# Nanobody design against a Saccharibacillus methyltransferase domain

The target was the methylated-DNA-[protein]-cysteine S-methyltransferase DNA binding domain-containing protein from Saccharibacillus.

Target sequence: MNEKERLRAEFDAEFLKELEAAEAEERQAAGRIADEEYSTAEQEWQALAPFTRAVVETIRAIPRGKVMSYGQVAAAAGSPRGARQVVRILHTLSRKYALPWHRVVNIRGEIALDEHGGGGEQQERLEAEGVEFGLGGKIDLSRYRHDGDS

Starting nanobody, numbered sequentially: DVQLVESGGGLVQPGGSLRLSCAASGRSISTLDMGWFRQAPGKAREFVVAINPGGSTKDAVSLEGRFTISRDNAKNTVYLQINSLRPEDTAVYYCASGEPLFGILFVDEELFEYWGQGTLVTVSS

All structures and binding outcomes here were computed, not measured.

## Round 1: Phe106Asp

With Phe106Asp, the starting design remained the better predicted binder. In CDR3, Phe106 had packed against target Val87, Ala112 and Leu113, whereas the variant could not be placed reliably. A charged carboxylate probably suited this hydrophobic patch poorly.

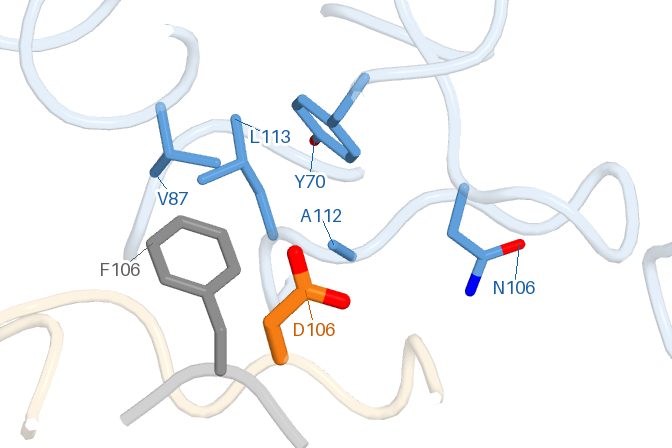
Phe106Asp near target Val87, Ala112 and Leu113, with the old side chain gray, the new one orange and target residues blue. Throughout, dashed lines are the polar contacts of just the one model drawn; the text follows the consensus of the predictions, so the two can differ.

## Round 2: Leu101Ala, Phe106Tyr, Glu113Leu

These swaps sent predicted binding downward. No dependable complex emerged. Leu101 had rested against target Arg84, Val87 and Arg88, and Glu113 against Arg84. Shortening the leucine may have left a gap, but no swap could be blamed individually.

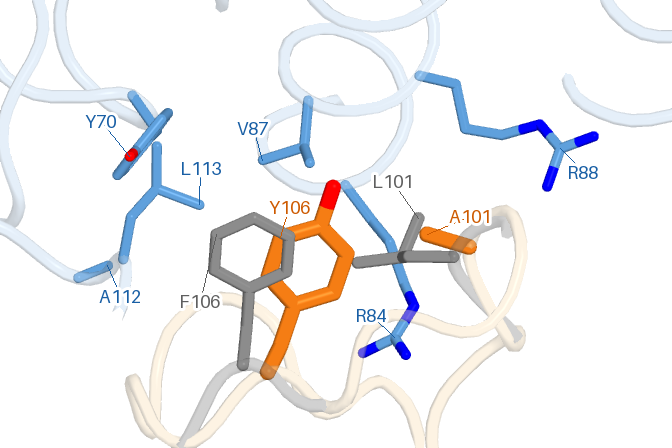
Leu101Ala and Phe106Tyr, overlaid on the earlier pose, near target Arg84, Val87, Arg88 and Leu113.

## Round 3: Asp33Ala

The complex bearing Asp33Ala was predicted to be looser than the current lead's. This CDR1 aspartate had formed a salt bridge with target Arg84. Alanine could not, which may explain why the binder's placement became uncertain.

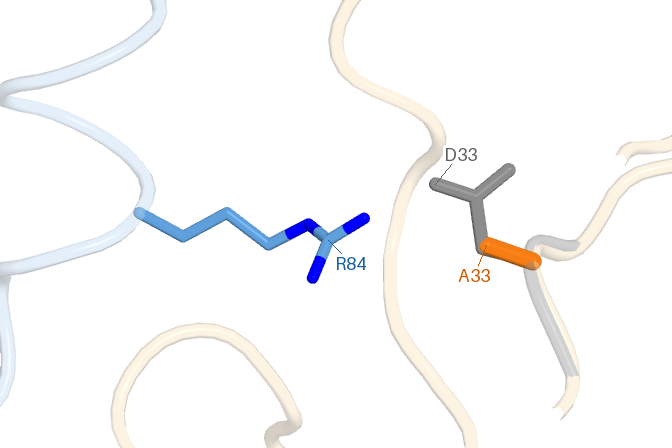
Asp33Ala, overlaid on the earlier pose, beside target Arg84.

## Round 4: Glu110Leu

Glu110Leu lowered predicted affinity. The binder's glutamate had packed against target Ile107 and hydrogen-bonded to its backbone. Leucine's side chain could not supply that bond, and no convincing pose was found.

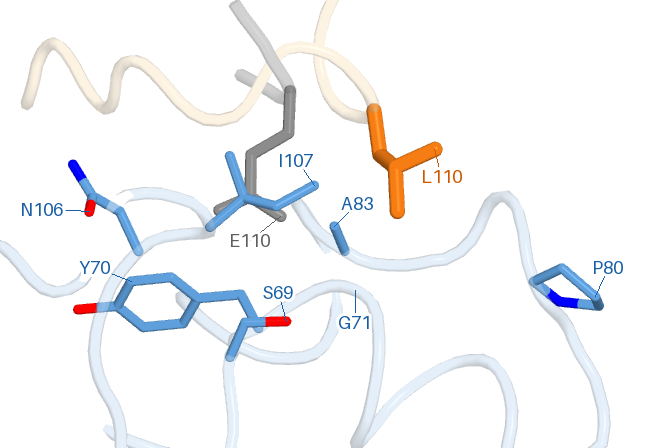
Glu110Leu near target Tyr70, Asn106 and Ile107.

## Round 5: Pro100Asp, Phe102Trp, Phe106Tyr

With these swaps, predicted recognition improved greatly, and the variant became the current lead. Trp102 retained the packing against target Arg88, His91 and Thr92, while Tyr106 still covered the hydrophobic patch. Asp100 lost proline's backbone hydrogen bond to target Arg88 and only grazed Arg84 and Arg88, although its charge may have complemented them. The binder's Glu113 gained a hydrogen bond to target Gln85. No single swap could be credited.

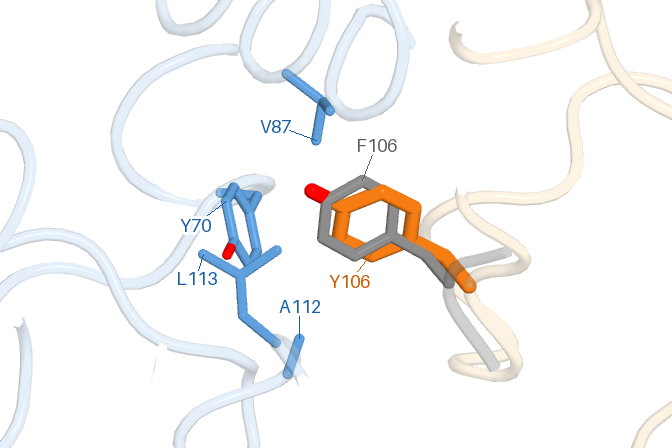
Phe106Tyr among target Tyr70, Val87, Ala112 and Leu113.

## Round 6: Gly98Ser, Trp102Phe

Predicted binding suffered with this pair, so the current lead stayed. Both positions kept their target contacts, but the binder's Asp33 lost its salt bridge to target Arg84, which paired with Glu113 instead. The binder also lost packing against target Ile107 and the hydrogen bond to Gln85. Either swap might have caused this rearrangement.

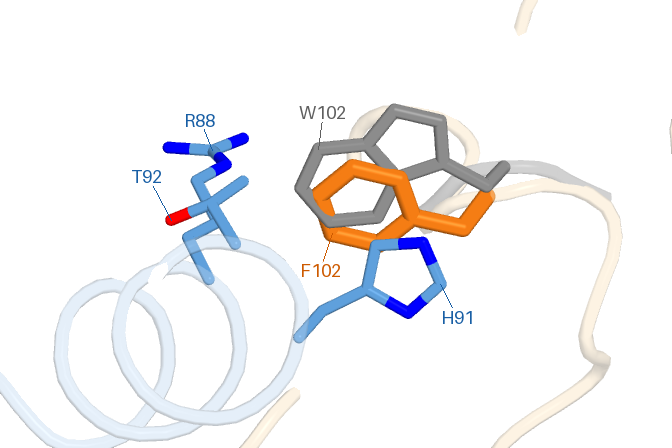
Trp102Phe beside target Arg88, His91 and Thr92.

## Round 7: Tyr106Met

The Tyr106Met variant outperformed the current lead in predicted binding and replaced it. Methionine kept the contacts with target Val87, Ala112 and Leu113 and also reached Tyr70. Its flexible, nonpolar chain probably fitted the patch better than a rigid ring, even though the binder's Glu110 lost contact with target Tyr70 and the Gly71 backbone.

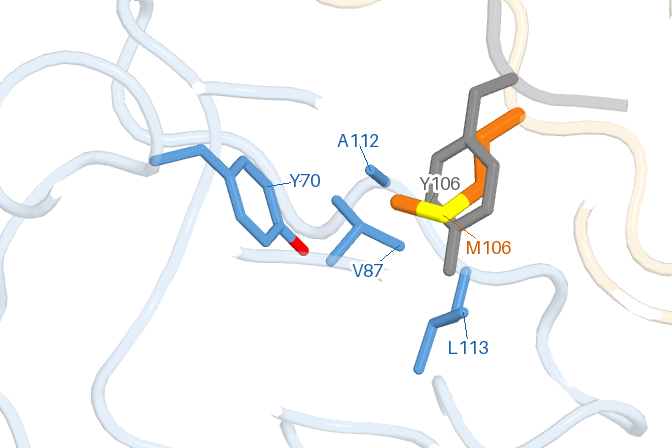
Tyr106Met among target Tyr70, Val87, Ala112 and Leu113.

## Round 8: Ile104Pro

Ile104Pro sent predicted binding sharply downward. Isoleucine had only brushed target His91 and Leu113, so lost contacts hardly explained the lack of a reliable pose. Proline restricts the backbone and may have distorted CDR3.

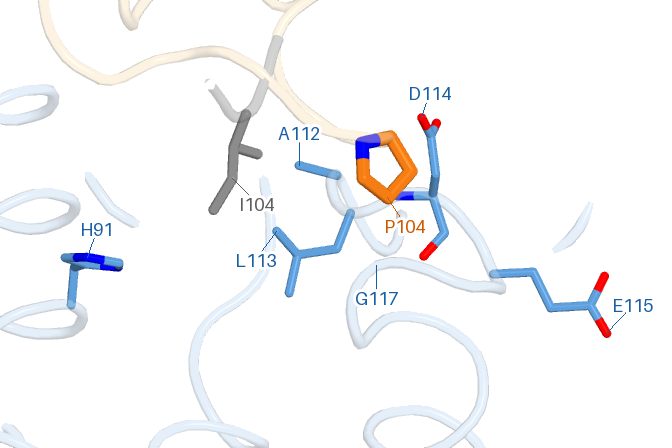
Ile104Pro, overlaid on the earlier pose, near target His91 and Leu113.

## Round 9: Leu101Val, Glu113Asp

The modelled complex with these swaps was much looser than the current lead's. Its geometry was uncertain. Both swaps preserved chemical character but shortened the side chain. Val101 may have fallen short of target Arg84, Val87 and Arg88, or Asp113 of Arg84 and Gln85.

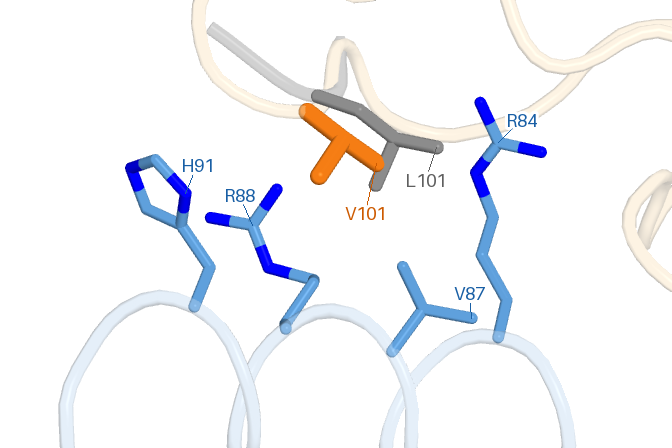
Leu101Val, overlaid on the earlier pose, near target Arg84, Val87 and Arg88.

## Round 10: Leu111Phe, Glu113Asn

Predicted affinity fell steeply with this pair. Phe111 kept leucine's packing against target Tyr70, Ala83 and Val87 and its backbone hydrogen bond to Arg84, and added packing against that arginine. Asn113, however, only skimmed target Arg81 and Arg84 and lost the bond to Gln85, while the binder's Met106 left target Leu113. Crowding by the ring or loss of the charge could have been responsible.

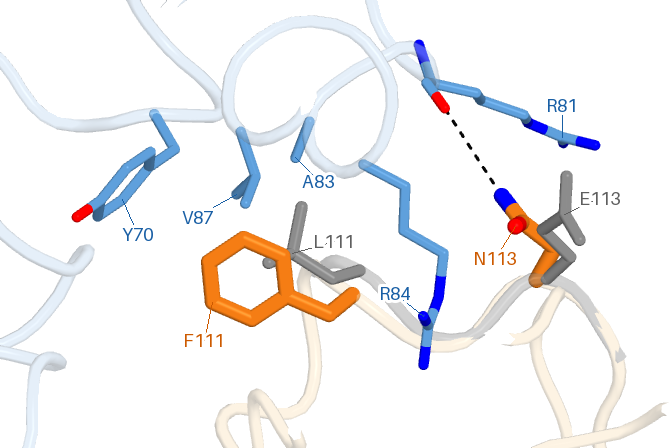
Leu111Phe and Glu113Asn, with the old binder overlaid on the new pose, near target Tyr70, Ala83, Arg84 and Val87.

## Round 11: Trp102Phe, Phe112Trp

These swaps improved predicted recognition and were carried forward in a new lead. Phe102 packed against target Arg88, His91 and Thr92 as tryptophan had, and position 112 still made only glancing contact with Arg84. The contacts did not explain the gain. Trp102Phe had also appeared in round 6, so its partner swap or the surrounding sequence apparently mattered.

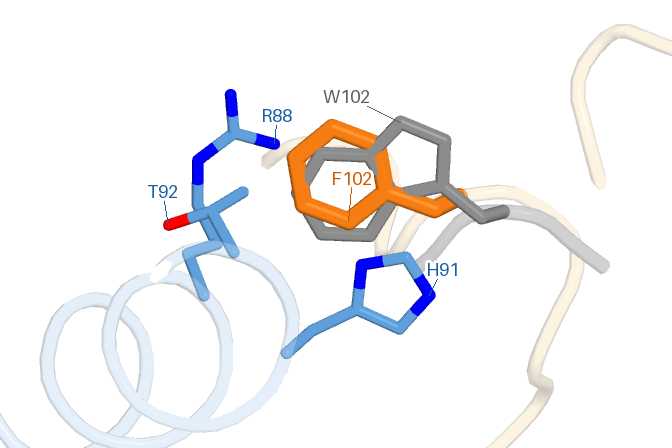
Trp102Phe against target Arg88, His91 and Thr92.

## Round 12: Met106Asn

Predicted binding suffered badly with Met106Asn. Methionine had packed against target Tyr70, Val87 and Ala112, but asparagine only grazed Ala112. The binder's Lys58 also lost its salt bridge to target Asp114. Like aspartate earlier, a short polar residue seemed unable to cover this patch.

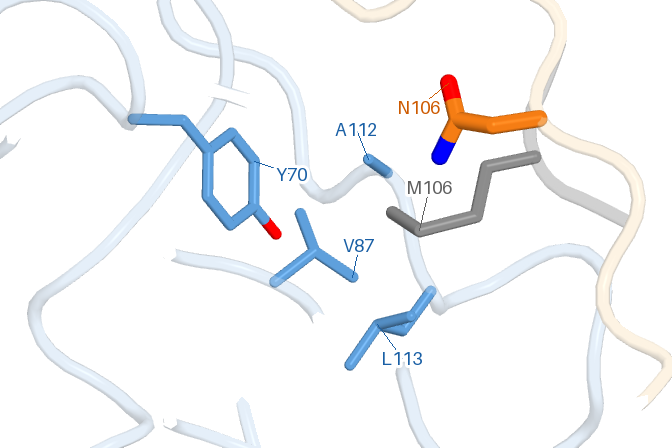
Met106Asn near target Tyr70, Val87, Ala112 and Leu113.

## Round 13: Gly98Asp

Against Gly98Asp, the current lead remained by far the better predicted binder. Glycine had scarcely met target Arg84, whereas aspartate packed against it and formed salt bridges with both Arg84 and Lys4. Yet the binder's Lys58, Glu99 and Glu113 lost contacts with target Asp114, Arg88 and Arg84, respectively. The new pairings apparently came at the expense of the wider interface.

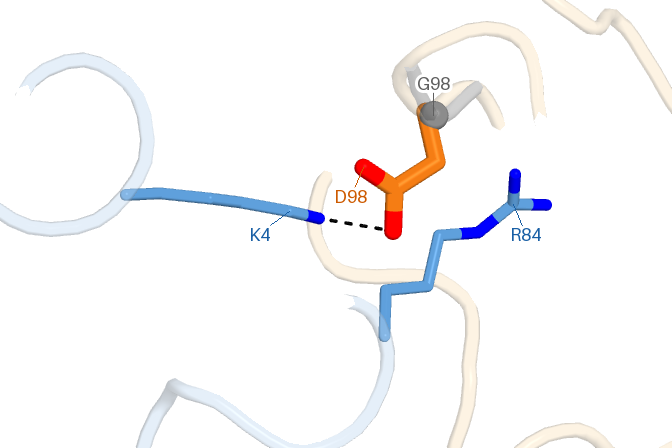
Gly98Asp, with the old binder overlaid on the new pose, beside target Lys4 and Arg84.

## Round 14: Lys58Arg, Asp100Tyr, Leu101Glu

Together, these swaps drove predicted binding far downward. The binder shifted, and Arg58 in CDR2 paired with target Glu10 instead of Asp114. Tyr100 made no stable contact, losing a backbone hydrogen bond to target Arg88. Glu101 formed a salt bridge with that arginine but no longer packed against Val87. Despite new contacts elsewhere, the binder's Phe102 and Met106 lost target Thr92 and Ala112, respectively. Charge pairing seemingly did not compensate for the disturbed packing.

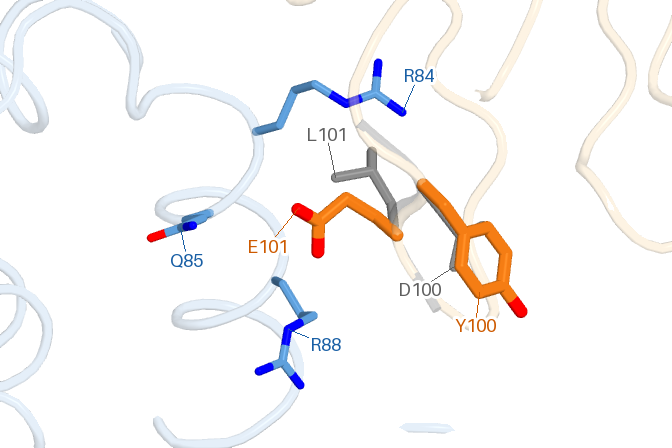
Asp100Tyr and Leu101Glu, with the old binder overlaid on the new pose, near target Arg84, Gln85 and Arg88.

## Round 15: Lys58Tyr, Leu101Tyr, Phe102Tyr

The complex bearing these tyrosines was predicted to be much looser than the current lead's. No trustworthy pose emerged. Tyr58 lacked the charge to pair with target Asp114, while Tyr101 and Tyr102 may have crowded the helix carrying target Val87, Arg88 and His91. Their effects could not be separated.

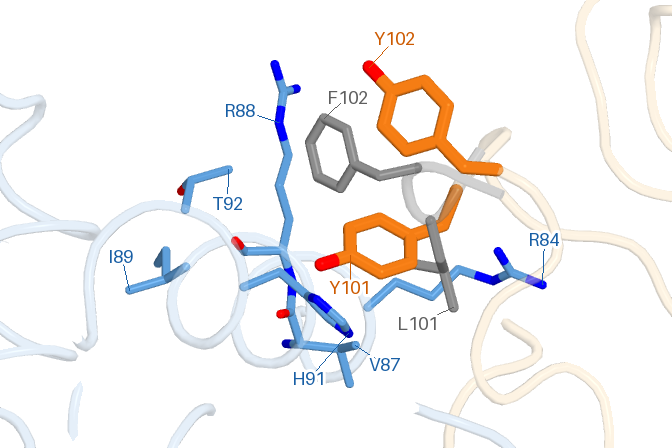
Leu101Tyr and Phe102Tyr near target Val87, Arg88, His91 and Thr92.

## Round 16: Lys58Arg

On its own, Lys58Arg reduced predicted affinity. Lysine's salt bridge with target Asp114 gave way to marginal contact with Ala112 and Asp114. Because the charge was preserved, side-chain geometry probably made the difference.

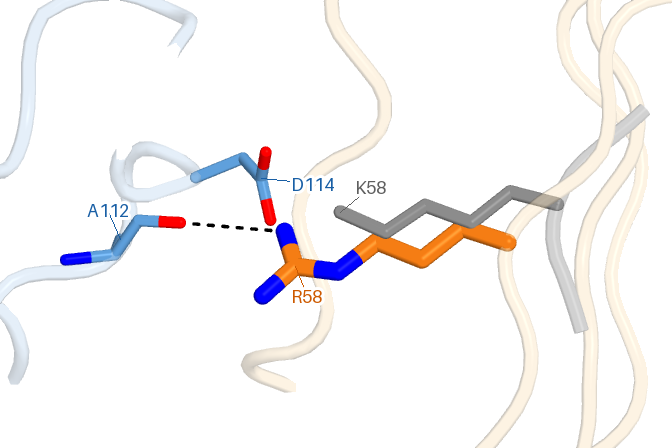
Lys58Arg near target Ala112 and Asp114.

## Round 17: Lys58Tyr, Asp108Tyr, Trp112Tyr

With these swaps, predicted recognition deteriorated sharply, and the current lead stayed. The variant could not be positioned with confidence. Besides Lys58's salt bridge, it gave up the binder's Asp108, which had hydrogen-bonded to target Asn106 and paired with Arg108, despite lying near the target's like-charged Glu110. Losing these polar links was a plausible cause, though the swap at the lightly engaged position 112 could have contributed.

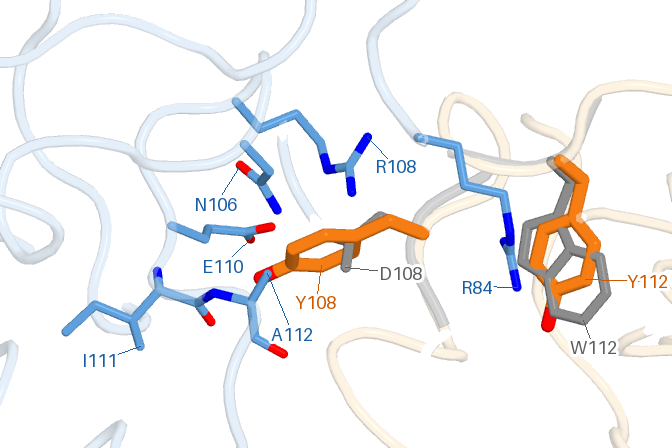
Asp108Tyr and Trp112Tyr, overlaid on the earlier pose, near target Arg84, Asn106, Arg108 and Glu110.

## What the predictions favored

The best design came from round 11 and differed from the start by Pro100Asp, Phe106Met and Phe112Trp. It had a confidently modelled interface and far better predicted binding than the starting nanobody.

Final sequence: DVQLVESGGGLVQPGGSLRLSCAASGRSISTLDMGWFRQAPGKAREFVVAINPGGSTKDAVSLEGRFTISRDNAKNTVYLQINSLRPEDTAVYYCASGEDLFGILMVDEELWEYWGQGTLVTVSS

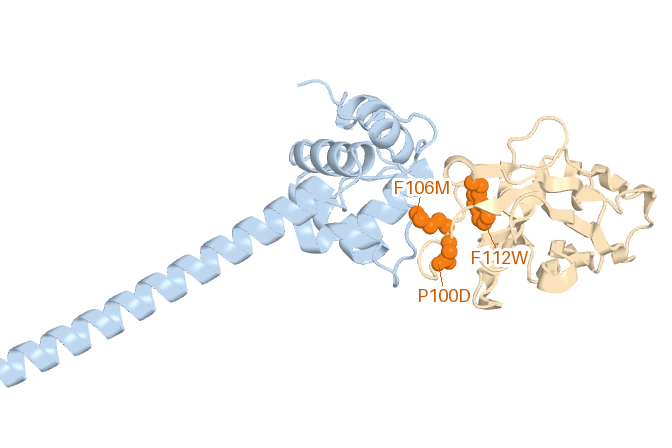
The final complex, with the target pale blue, the binder pale orange and side chains that differ from the start as orange spheres.

The predictions favored a nonpolar CDR3 surface against the target helix spanning Ala83 to Thr92 and the neighboring loop. Binder position 106 did best with methionine, which reached target Tyr70, Val87 and Ala112. Leu101 and Leu111 packed around target Val87, although their replacements were tested only in combination. Phenylalanine or tryptophan at 102 covered target Arg88, His91 and Thr92.

Around this core, the predictions favored precisely placed charges: binder Asp33 for target Arg84, Lys58 for Asp114, and Glu110 for the Ile107 backbone and Arg108. With less direct evidence, they also supported binder Asp108 beside target Asn106 and Arg108, Glu113 against Arg84, and the backbone hydrogen bonds from positions 99, 100 and 111 to the helix's arginines.

They disfavored short polar residues at binder position 106, proline at 104, arginine at 58 and replacement of Gly98. Extra salt bridges did not improve predicted binding when established contacts were lost along the way.